The target is a death-on-curing family protein from Gammaproteobacteria, and the binder is a 79-residue minibinder.

Target sequence: MDMRKIKMLTIEEVIKIHDDILNNSGGLAGLSLYKSLEAALNRAENYSFYEEVNDLFEIASIYCIAIAQGHLFNDGNKRTAFSVMYNFLEINGYELEAKSKIIVDVMLKVAEKKLTKKELSKWIKENVLTKIIRKQIIQ

Starting binder sequence: GLKINARQVSDDTLLIKMFVNKKQFPPGLSNEEILEAVVERVRAKFPDYDAESSAAPDPDNDNVLWVPIRLKRRGAASQ

The predicted pose of the binder on its target:
Amino acid sequence: MDMRKIKMLTIEEVIKIHDDILNNSGGLAGLSLYKSLEAALNRAENYSFYEEVNDLFEIASIYCIAIAQGHLFNDGNKRTAFSVMYNFLEINGYELEAKSKIIVDVMLKVAEKKLTKKELSKWIKENVLTKIIRKQIIQ
Amino acid sequence: GLKINARQVSDDTLLIKMFVNKKQFPPGLSNEEILEAVVERVRAKFPDYDAESSAAPDPDNDNVLWVPIRLKRRGAASQ
């Protein structure tokens, strides 16, 4: 049996997620430092290489923490961190669902270093839905 | 305009995640009034669904609301 590979986001995909968010909701788009974003993504990839597939929620947490805490973009780091985490989970078969106030409170705690990777991973695991529908395109 | 990107998670449930720019709405509306306008637009696009939604202000940008929306098909039992 071929081991299931975790699908990773590329640096270009992460930048596009950021730019789309800022263009649609406001703020100053743009990357603060490309090398810092590249280093953050490499850490996530290295984690998946050395860990089991079951670590999907920890990888999602690595993405979220790196972007929310790292000042990687000029603006919208919390929105981008959440959306990158959301899109990473989505391409791997999970949909994150929570109320807006809960999401914002979690993201504040992440940005303020009041939530560890393990705590965030647990919260994600408790709040995802497994996608069981083969079709999903509504615009 | 308002971009609505819905994801189907079951036969009867759709999820929408969006960030709303309050400046796209008339000045002086409350966050609740903006949420109601957004939900009205979503209901028009998905007329067979009931919407459950919430709004919270972005902690860094006063013009931004976080607006997750859950749509449940009317009359459906959970599956």
């Amino acid at each position: 049996m071929d081991m299931r590979k975790i699908k990773m986001l590329t640096i270009e995909e992460v930048i596009k997620i950021h730019d789309d968010i800022l263009n649609n909701s406001g703020g100053l788009a743009g990357l603060s430092l490309y090398k810092s974003l590249e280093a953050a993504l490499n850490r996530a990839e290295n984690y998946s290489f050395y860990e089991e597939v079951n670590d999907l929620f920890e990888i999602a947490s690595i993405y979220c923490i790196a972007i929310a805490q790292g000042h990687l973009f000029n603006d919208g780091n919390k929105r981008t961190a959440f959306s990158v985490m959301y899109n990473f989970l989505e391409i791997n078969g999970y949909e994150l669902e929570a109320k807006s106030k809960i999401i914002v409170d979690v993201m504040l705690k992440v940005a303020e270093k009041k939530l560890t990777k393990k705590e965030l991973s647990k919260w994600i695991k408790e709040n995802v839905l497994t996608k069981i529908i083969r079709k999903q395109i509504i615009q | 305009g308002l971009k609505i990107n819905a994801r189907q998670v079951s036969d009867d449930t759709l999820l929408i995640k969006m960030f709303v720019n309050k400046k796209q709405f008339p000045p002086g509306l409350s966050n609740e009034e903006i949420l109601e306008a957004v939900v009205e637009r979503v209901r028009a696009k998905f007329p067979d669904y009931d919407a459950e939604s919430s709004a919270a202000p972005d902690p860094d940008n006063d013009n931004v609301l976080w607006v997750p929306i859950r749509l449940k098909r009317r009359g459906a039992a959970s599956q």

The site on the target is largely helical. It combines nonpolar side chains (I21, F82, Y86, I103, V104 and M107) with the basic pair K78 and R79, the acidic E90, E95 and E97, and the polar S100, and it extends to the segment from L129 to R134. The binder faces it with four strands and a loop. All structures and outcomes described here are computed, and no affinity measurement supports them.

## Mutant 1: D60->M

D60->M replaces a binder loop aspartate that forms a salt bridge with target K78. The mutant scores far below the starting design and is set aside. It has no reliably modelled binding position, so the cause must be inferred: neutral methionine cannot pair with the lysine's charge.

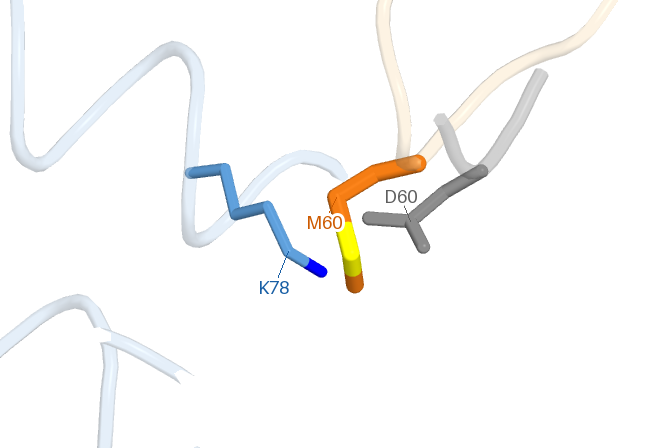
D60->M overlaid on the earlier pose beside target K78, with the old side chain gray, the new one orange and target residues blue. Only one of the repeated predictions is pictured each time, with dashes for its possible hydrogen bonds; the text counts only contacts that most of the models share.

## Mutant 2: L14->Y/P59->L

Binder L14, on strand 2, has no consistent target contact, while the loop residue P59 rests against target K78, V104 and L108. Changing them to tyrosine and leucine is expected to hurt greatly, and the starting design stays. The complex can no longer be placed with confidence. Losing the proline may loosen the loop, although the two mutations cannot be separated.

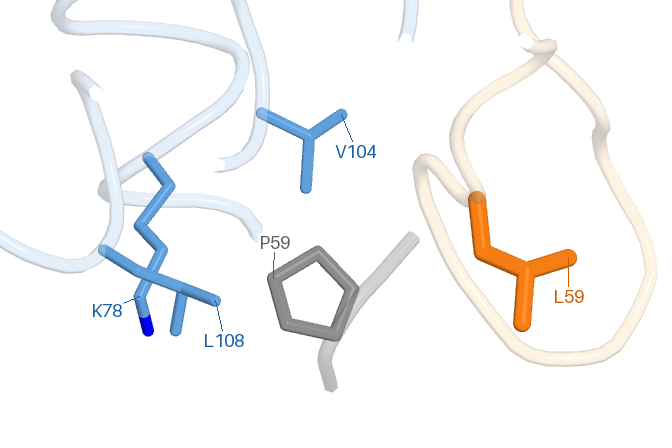
P59->L overlaid on the earlier pose, with target K78, V104 and L108.

## Mutant 3: S10->I

S10->I puts a branched hydrocarbon on strand 1, where serine has no lasting contact with the target. The mutation is computed to be favorable and gives a new running best.

Isoleucine finds no stable partner either, but the binder shifts, and the backbone hydrogen bonds to target S100 pass from binder A55 and A56 to S54 and W66. Isoleucine's preference for strands may contribute, but its contacts do not explain the gain.

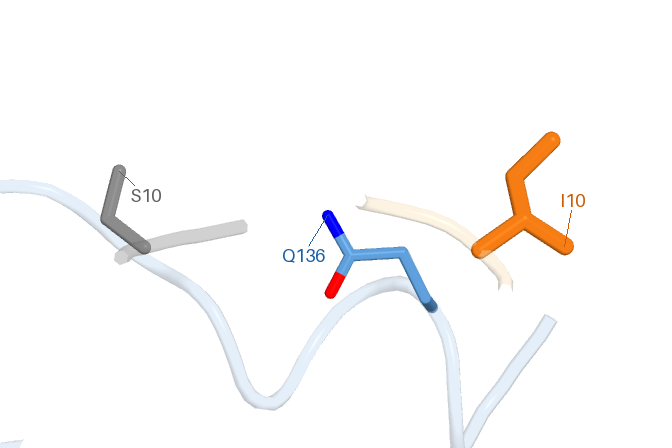
S10->I near target Q136, with the old binder overlaid on the new pose.

## Mutant 4: N5->F/A55->S

N5->F/A55->S alters two peripheral residues: loop N5 grazes target D20, and A55 on strand 3 now only brushes target S100. The pair scores below the running best and is dropped. The binder moves, with F5 holding no contact and S55 remaining marginal. An exposed aromatic ring could be costly, but neither mutation is tested alone.

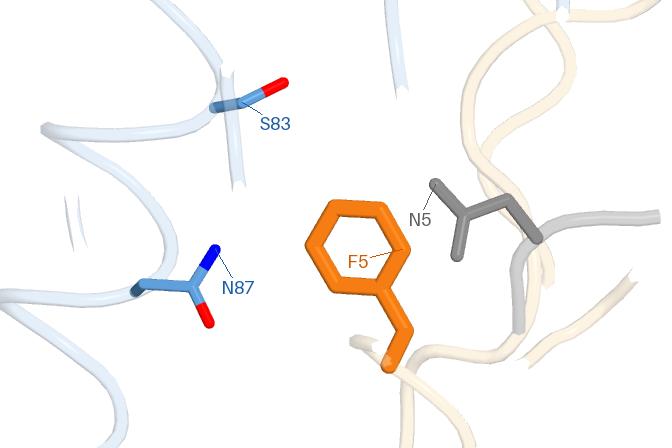
N5->F near target S83 and N87, with the old binder overlaid on the new pose.

## Mutant 5: K17->F

K17->F replaces a strand 2 lysine that lies against target F82 and Y86 in the starting design but has no persistent contact in the running best. The mutation is expected to enhance affinity and is carried forward with I10.

The new ring packs against target F82 and I103. As the binder resettles, its A55 and A56 recover their backbone hydrogen bonds to target S100, L15 meets target E97, and binder E52 moves away from that like charge. This nonpolar patch probably suits an aromatic ring better than a charged amine.

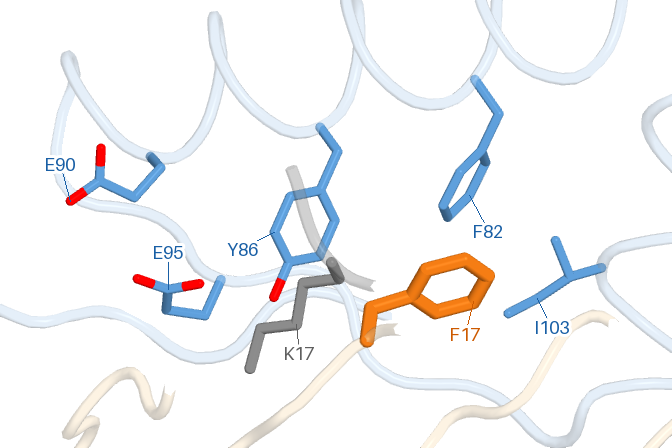
K17->F with target F82, Y86, E90, E95 and I103.

## Mutant 6: A56->V/D60->P

Binder A56 touches target S100 and hydrogen bonds to it through the backbone, while D60 pairs with target K78. A56->V/D60->P is computed to be strongly unfavorable and is discarded. No dependable arrangement of the complex emerges. As with mutant 1, loss of the salt bridge is a plausible cause, though the proline's rigidity or the valine may add to it.

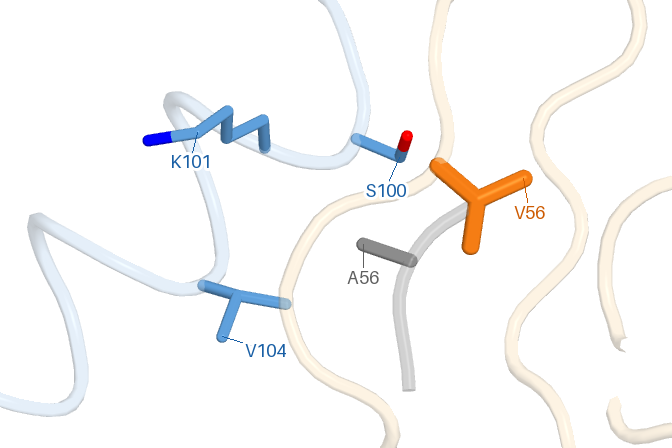
A56->V overlaid on the earlier pose, with target S100, K101 and V104.

## Mutant 7: A55->V

A55->V enlarges a strand 3 residue whose backbone hydrogen bonds to target S100. The mutant scores about level with the running best, which is retained. Valine keeps the same bond, and a contact made by the main chain presumably depends little on this side chain.

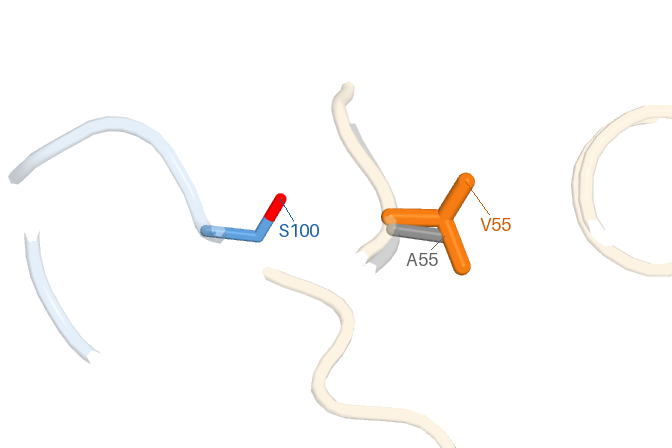
A55->V beside target S100.

## Mutant 8: D11->W/N61->D

D11->W/N61->D changes two loop residues with only glancing contacts, D11 with target R134 and N61 with target G26 and R79. Together the mutations are expected to reduce affinity, and neither is kept.

W11 lies against target K131, I132 and I133, while D61 only skims R79. Binder I10 gains a backbone hydrogen bond with target R134 and a contact with Q136, and binder D12 gains a salt bridge to R134. These additions do not explain the decline, and they show that a larger modelled interface need not score better.

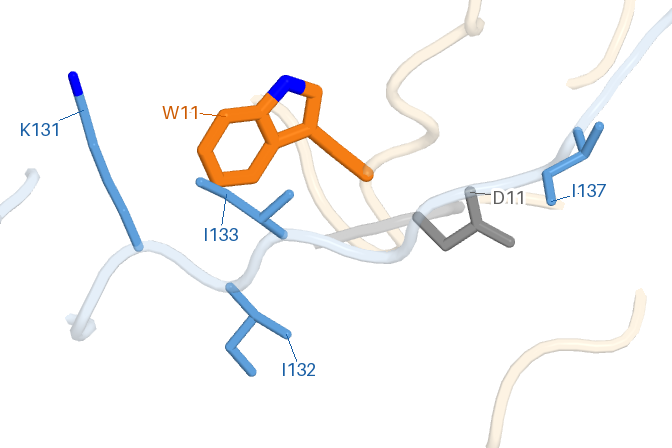
D11->W with target K131, I132, I133 and I137.

## Mutant 9: I10->N/Y49->F

I10->N makes a strand 1 residue polar where it now packs against target R134, and Y49->F removes a hydroxyl from a strand 3 residue with no regular target contact. The mutant scores above the running best and replaces it, keeping F17.

N10 only brushes target I132, and F49 remains out of steady contact. However, binder V9 gains a backbone-to-backbone hydrogen bond with I132. Better pairing along the edge of strand 1 may underlie the gain, which cannot be assigned to either mutation alone.

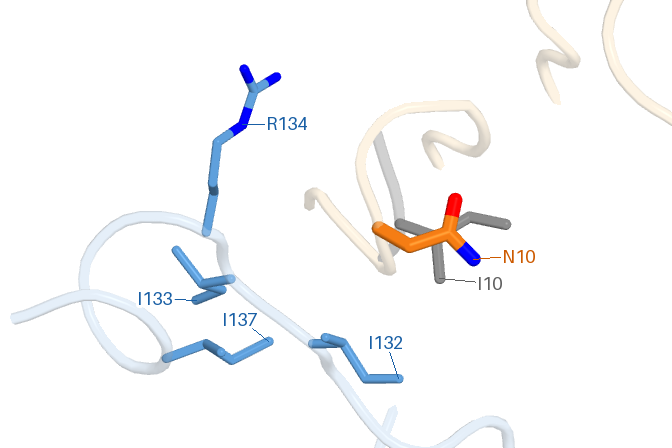
I10->N with target I132, I133, R134 and I137.

## Mutant 10: F19->D

F19->D puts an acid in place of the strand 2 ring that packs against target I21 and R79. It is expected to hurt severely, and phenylalanine stays.

D19 forms a salt bridge with R79 and touches target S25, but loses I21. The binder shifts, taking its R7 from target Y86, E90 and E95 toward E13, and bringing its N5 against target D20 and N24. The new charge pair apparently cannot replace the ring's nonpolar packing.

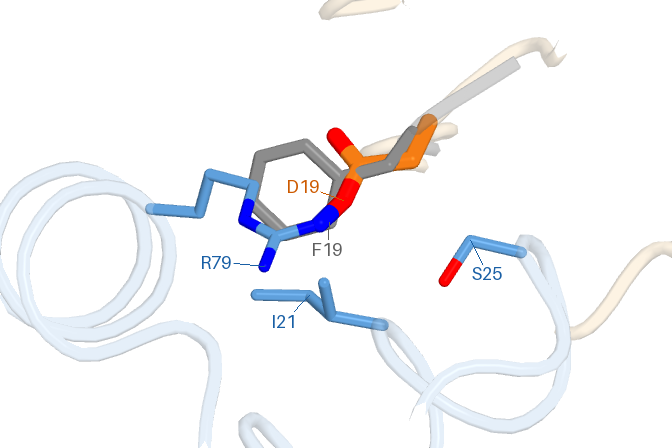
F19->D with target I21, S25 and R79, the old binder overlaid on the new pose.

## Mutant 11: A56->E

A56->E lengthens and charges a residue that contacts target S100 by packing and a backbone hydrogen bond. The change is computed to be roughly neutral and is not adopted. Glutamate preserves both interactions and also reaches target K101 and V104, without a salt bridge. The cost of partly shielding its charge from water may offset the added packing.

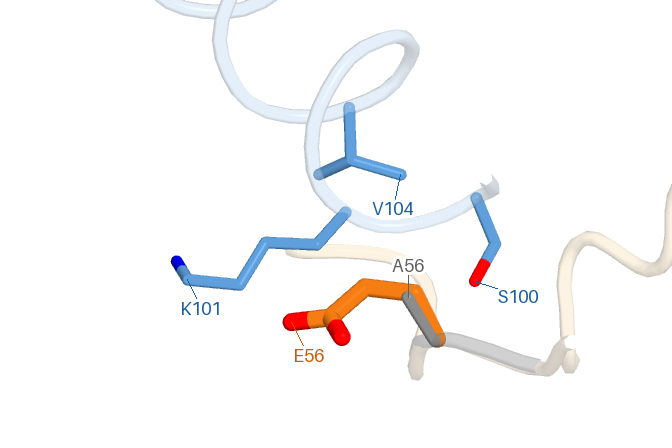
A56->E with target S100, K101 and V104.

## Mutant 12: F19->Q

F19->Q substitutes a neutral amide for the ring lying against target I21 and R79. This mutant scores far below the running best and is dropped. Glutamine hydrogen bonds to R79 and touches target S25 but, like aspartate, misses I21. Negative charge alone is therefore unlikely to explain mutant 10, and loss of the ring fits both results.

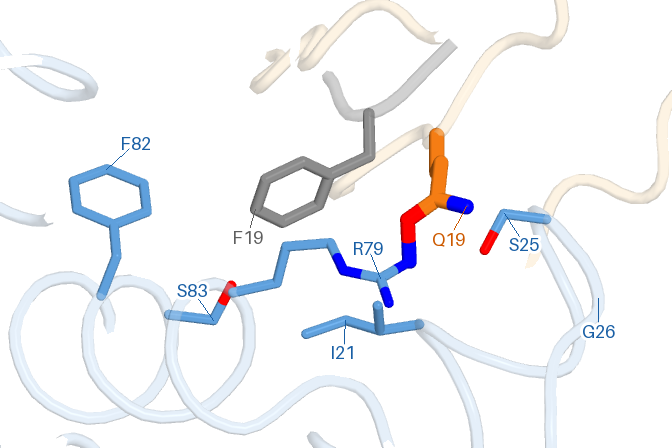
F19->Q with target I21, S25, G26, R79, F82 and S83.

## Mutant 13: R70->K

On strand 4, R70 forms a salt bridge with target E97, and R70->K keeps the charge on a shorter side chain. Predicted affinity is essentially unchanged, so arginine remains. Lysine touches E97 without the bridge, while binder N10 and F17 gain packing against target I132 and I103, respectively. Either the bridge contributes little or these contacts compensate.

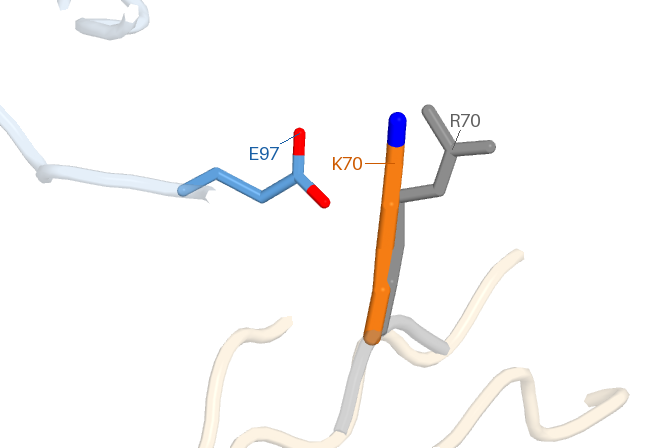
R70->K beside target E97.

## Mutant 14: R7->N

R7->N shortens a strand 1 residue that lies against target Y86, E90 and E95, hydrogen bonds to N87 and forms a salt bridge with E90. The mutation is expected neither to help nor to hurt appreciably, and is not kept. Asparagine retains only the E95 contact, and binder F17 gains target I103. The arginine's polar interactions may be worth little more than those it would make with water.

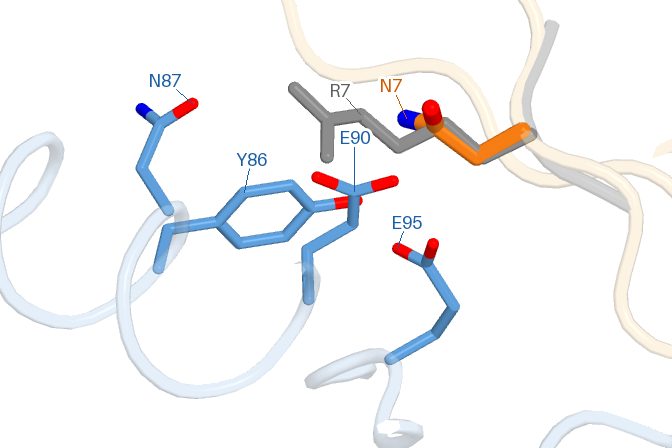
R7->N with target Y86, N87, E90 and E95.

## Mutant 15: F19->I/A56->L

F19->I/A56->L places aliphatic side chains where F19 meets target I21 and R79 and where A56 meets target S100. The combination is computed to be highly unfavorable, leaving the running best in place.

Binder I19 touches target I21, S25 and R79, while L56 reaches F82, S100 and I103 but loses its backbone hydrogen bond. The binder shifts, and its R7 again leaves target Y86, E90 and E95. Position 19 may need a flat ring as well as nonpolar character, or the leucine may displace the sheet.

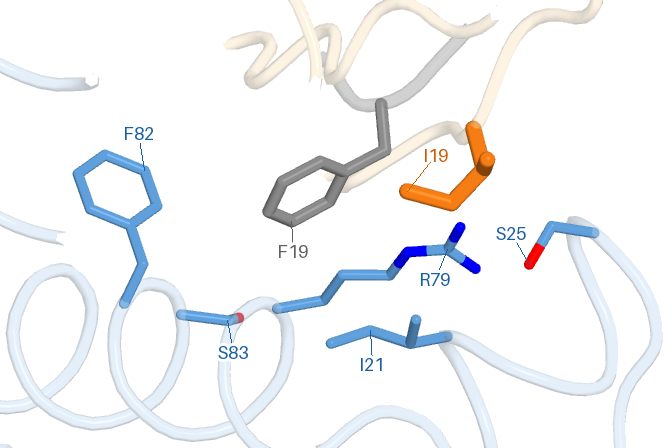
F19->I with target I21, S25, R79, F82 and S83, the old binder overlaid on the new pose.

## Mutant 16: D58->P

D58->P replaces a loop aspartate that packs against target R79 and forms a salt bridge with it. The mutation is expected to reduce affinity sharply and is discarded. The binder's placement becomes uncertain. Proline both removes the charge and restricts the backbone, and either effect could disrupt the loop's fit to the basic patch.

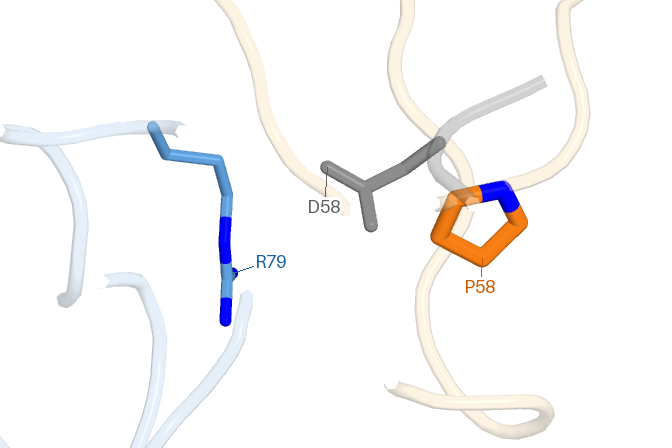
D58->P overlaid on the earlier pose, beside target R79.

## Mutant 17: P68->D

P68->D exchanges a strand 4 proline resting on target K99 and S100 for an acid. It scores on a par with the running best, which keeps its proline. Aspartate retains K99 and hydrogen bonds to S100, as does the backbone of binder W66, but binder S54, A55 and A56 each lose a bond to that serine. One set of hydrogen bonds seems to be traded for another of similar value.

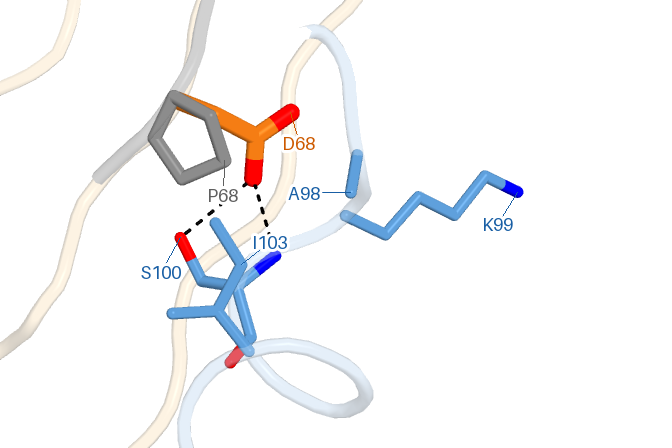
P68->D with target A98, K99, S100 and I103.

## Mutant 18: V9->G/A56->F

V9->G removes a side chain that packs against target E95 and L129, at a residue whose backbone pairs with target I132, and A56->F adds a ring beside target S100. The pair is expected to hurt greatly and is not retained. No trustworthy model of the complex results. Glycine may weaken strand 1 and phenylalanine may crowd the interface, but their shares are unknown.

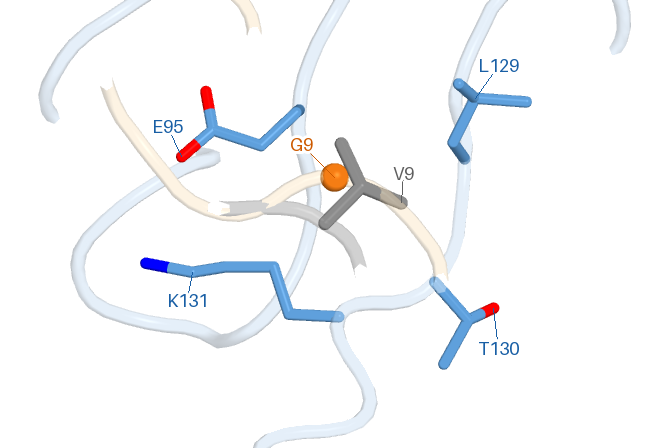
V9->G overlaid on the earlier pose, with target E95, L129, T130 and K131.

## Mutant 19: F17->Y

F17->Y adds a hydroxyl to the ring that now sits against target F82 and Y86. The mutation is computed to be unfavorable, and F17 stays.

Tyrosine keeps both contacts, adds target I103 and hydrogen bonds to the backbone of target L96 and A98. Elsewhere, binder R7 and D58 lose their packing against target E95 and R79, respectively. Accommodating the hydroxyl and stripping it of water may cost more than its bonds return.

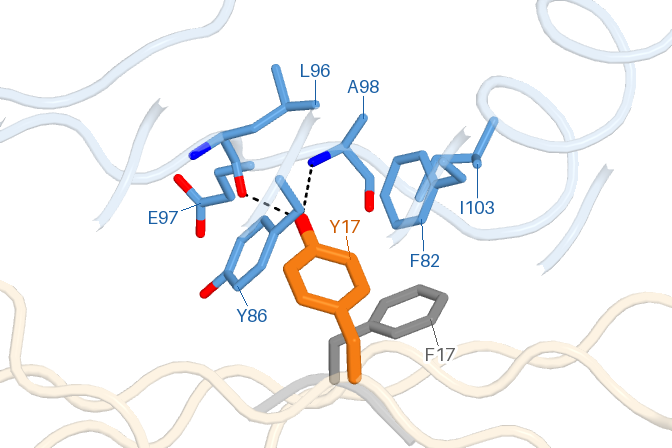
F17->Y with target F82, Y86, L96, E97, A98 and I103.

## The final design and the target's preferences

The best design overall is mutant 9, which carries S10->N/K17->F/Y49->F relative to the starting design. It scores far above the start, and its interface is predicted with confidence.

Final binder sequence: GLKINARQVNDDTLLIFMFVNKKQFPPGLSNEEILEAVVERVRAKFPDFDAESSAAPDPDNDNVLWVPIRLKRRGAASQ

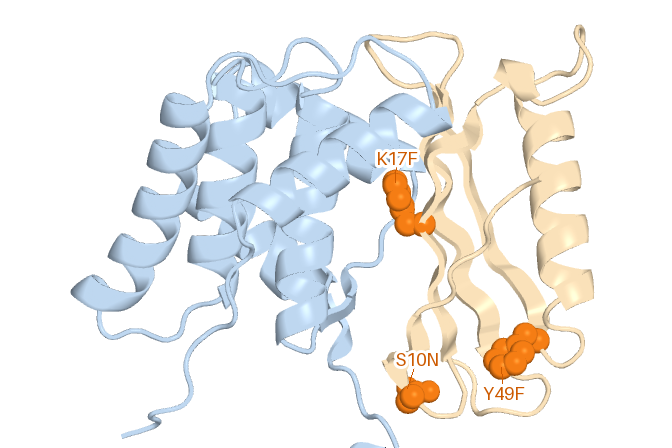
The final complex, with the target pale blue, the binder pale orange and side chains that differ from the start as orange spheres.

The predictions favor two phenylalanines on binder strand 2: F17 against target F82 and Y86, and F19 against target I21 and R79. They also favor keeping the D58, P59 and D60 loop, whose acids pair with target R79 and K78, since every mutant that alters those residues scores far lower. Binder W66 spans target K78, R79, F82, I103, V104 and M107 and appears central, although no mutant tests it. Binder V9 packs against target L129 and pairs with the I132 backbone, but the evidence for its importance comes only from double mutants.

The modelled interface is more tolerant around target S100, where valine at binder position 55, glutamate at 56 and aspartate at 68 each change little. The salt bridges of binder R7 and R70 also appear individually dispensable. The predictions argue against lysine or tyrosine at 17, polar residues at 19 and loss of the loop's acids. Larger nonpolar residues at 56 deserve caution, although they appear only alongside other mutations. Extra hydrogen bonds or salt bridges are not expected to help when they come at the expense of the aromatic packing.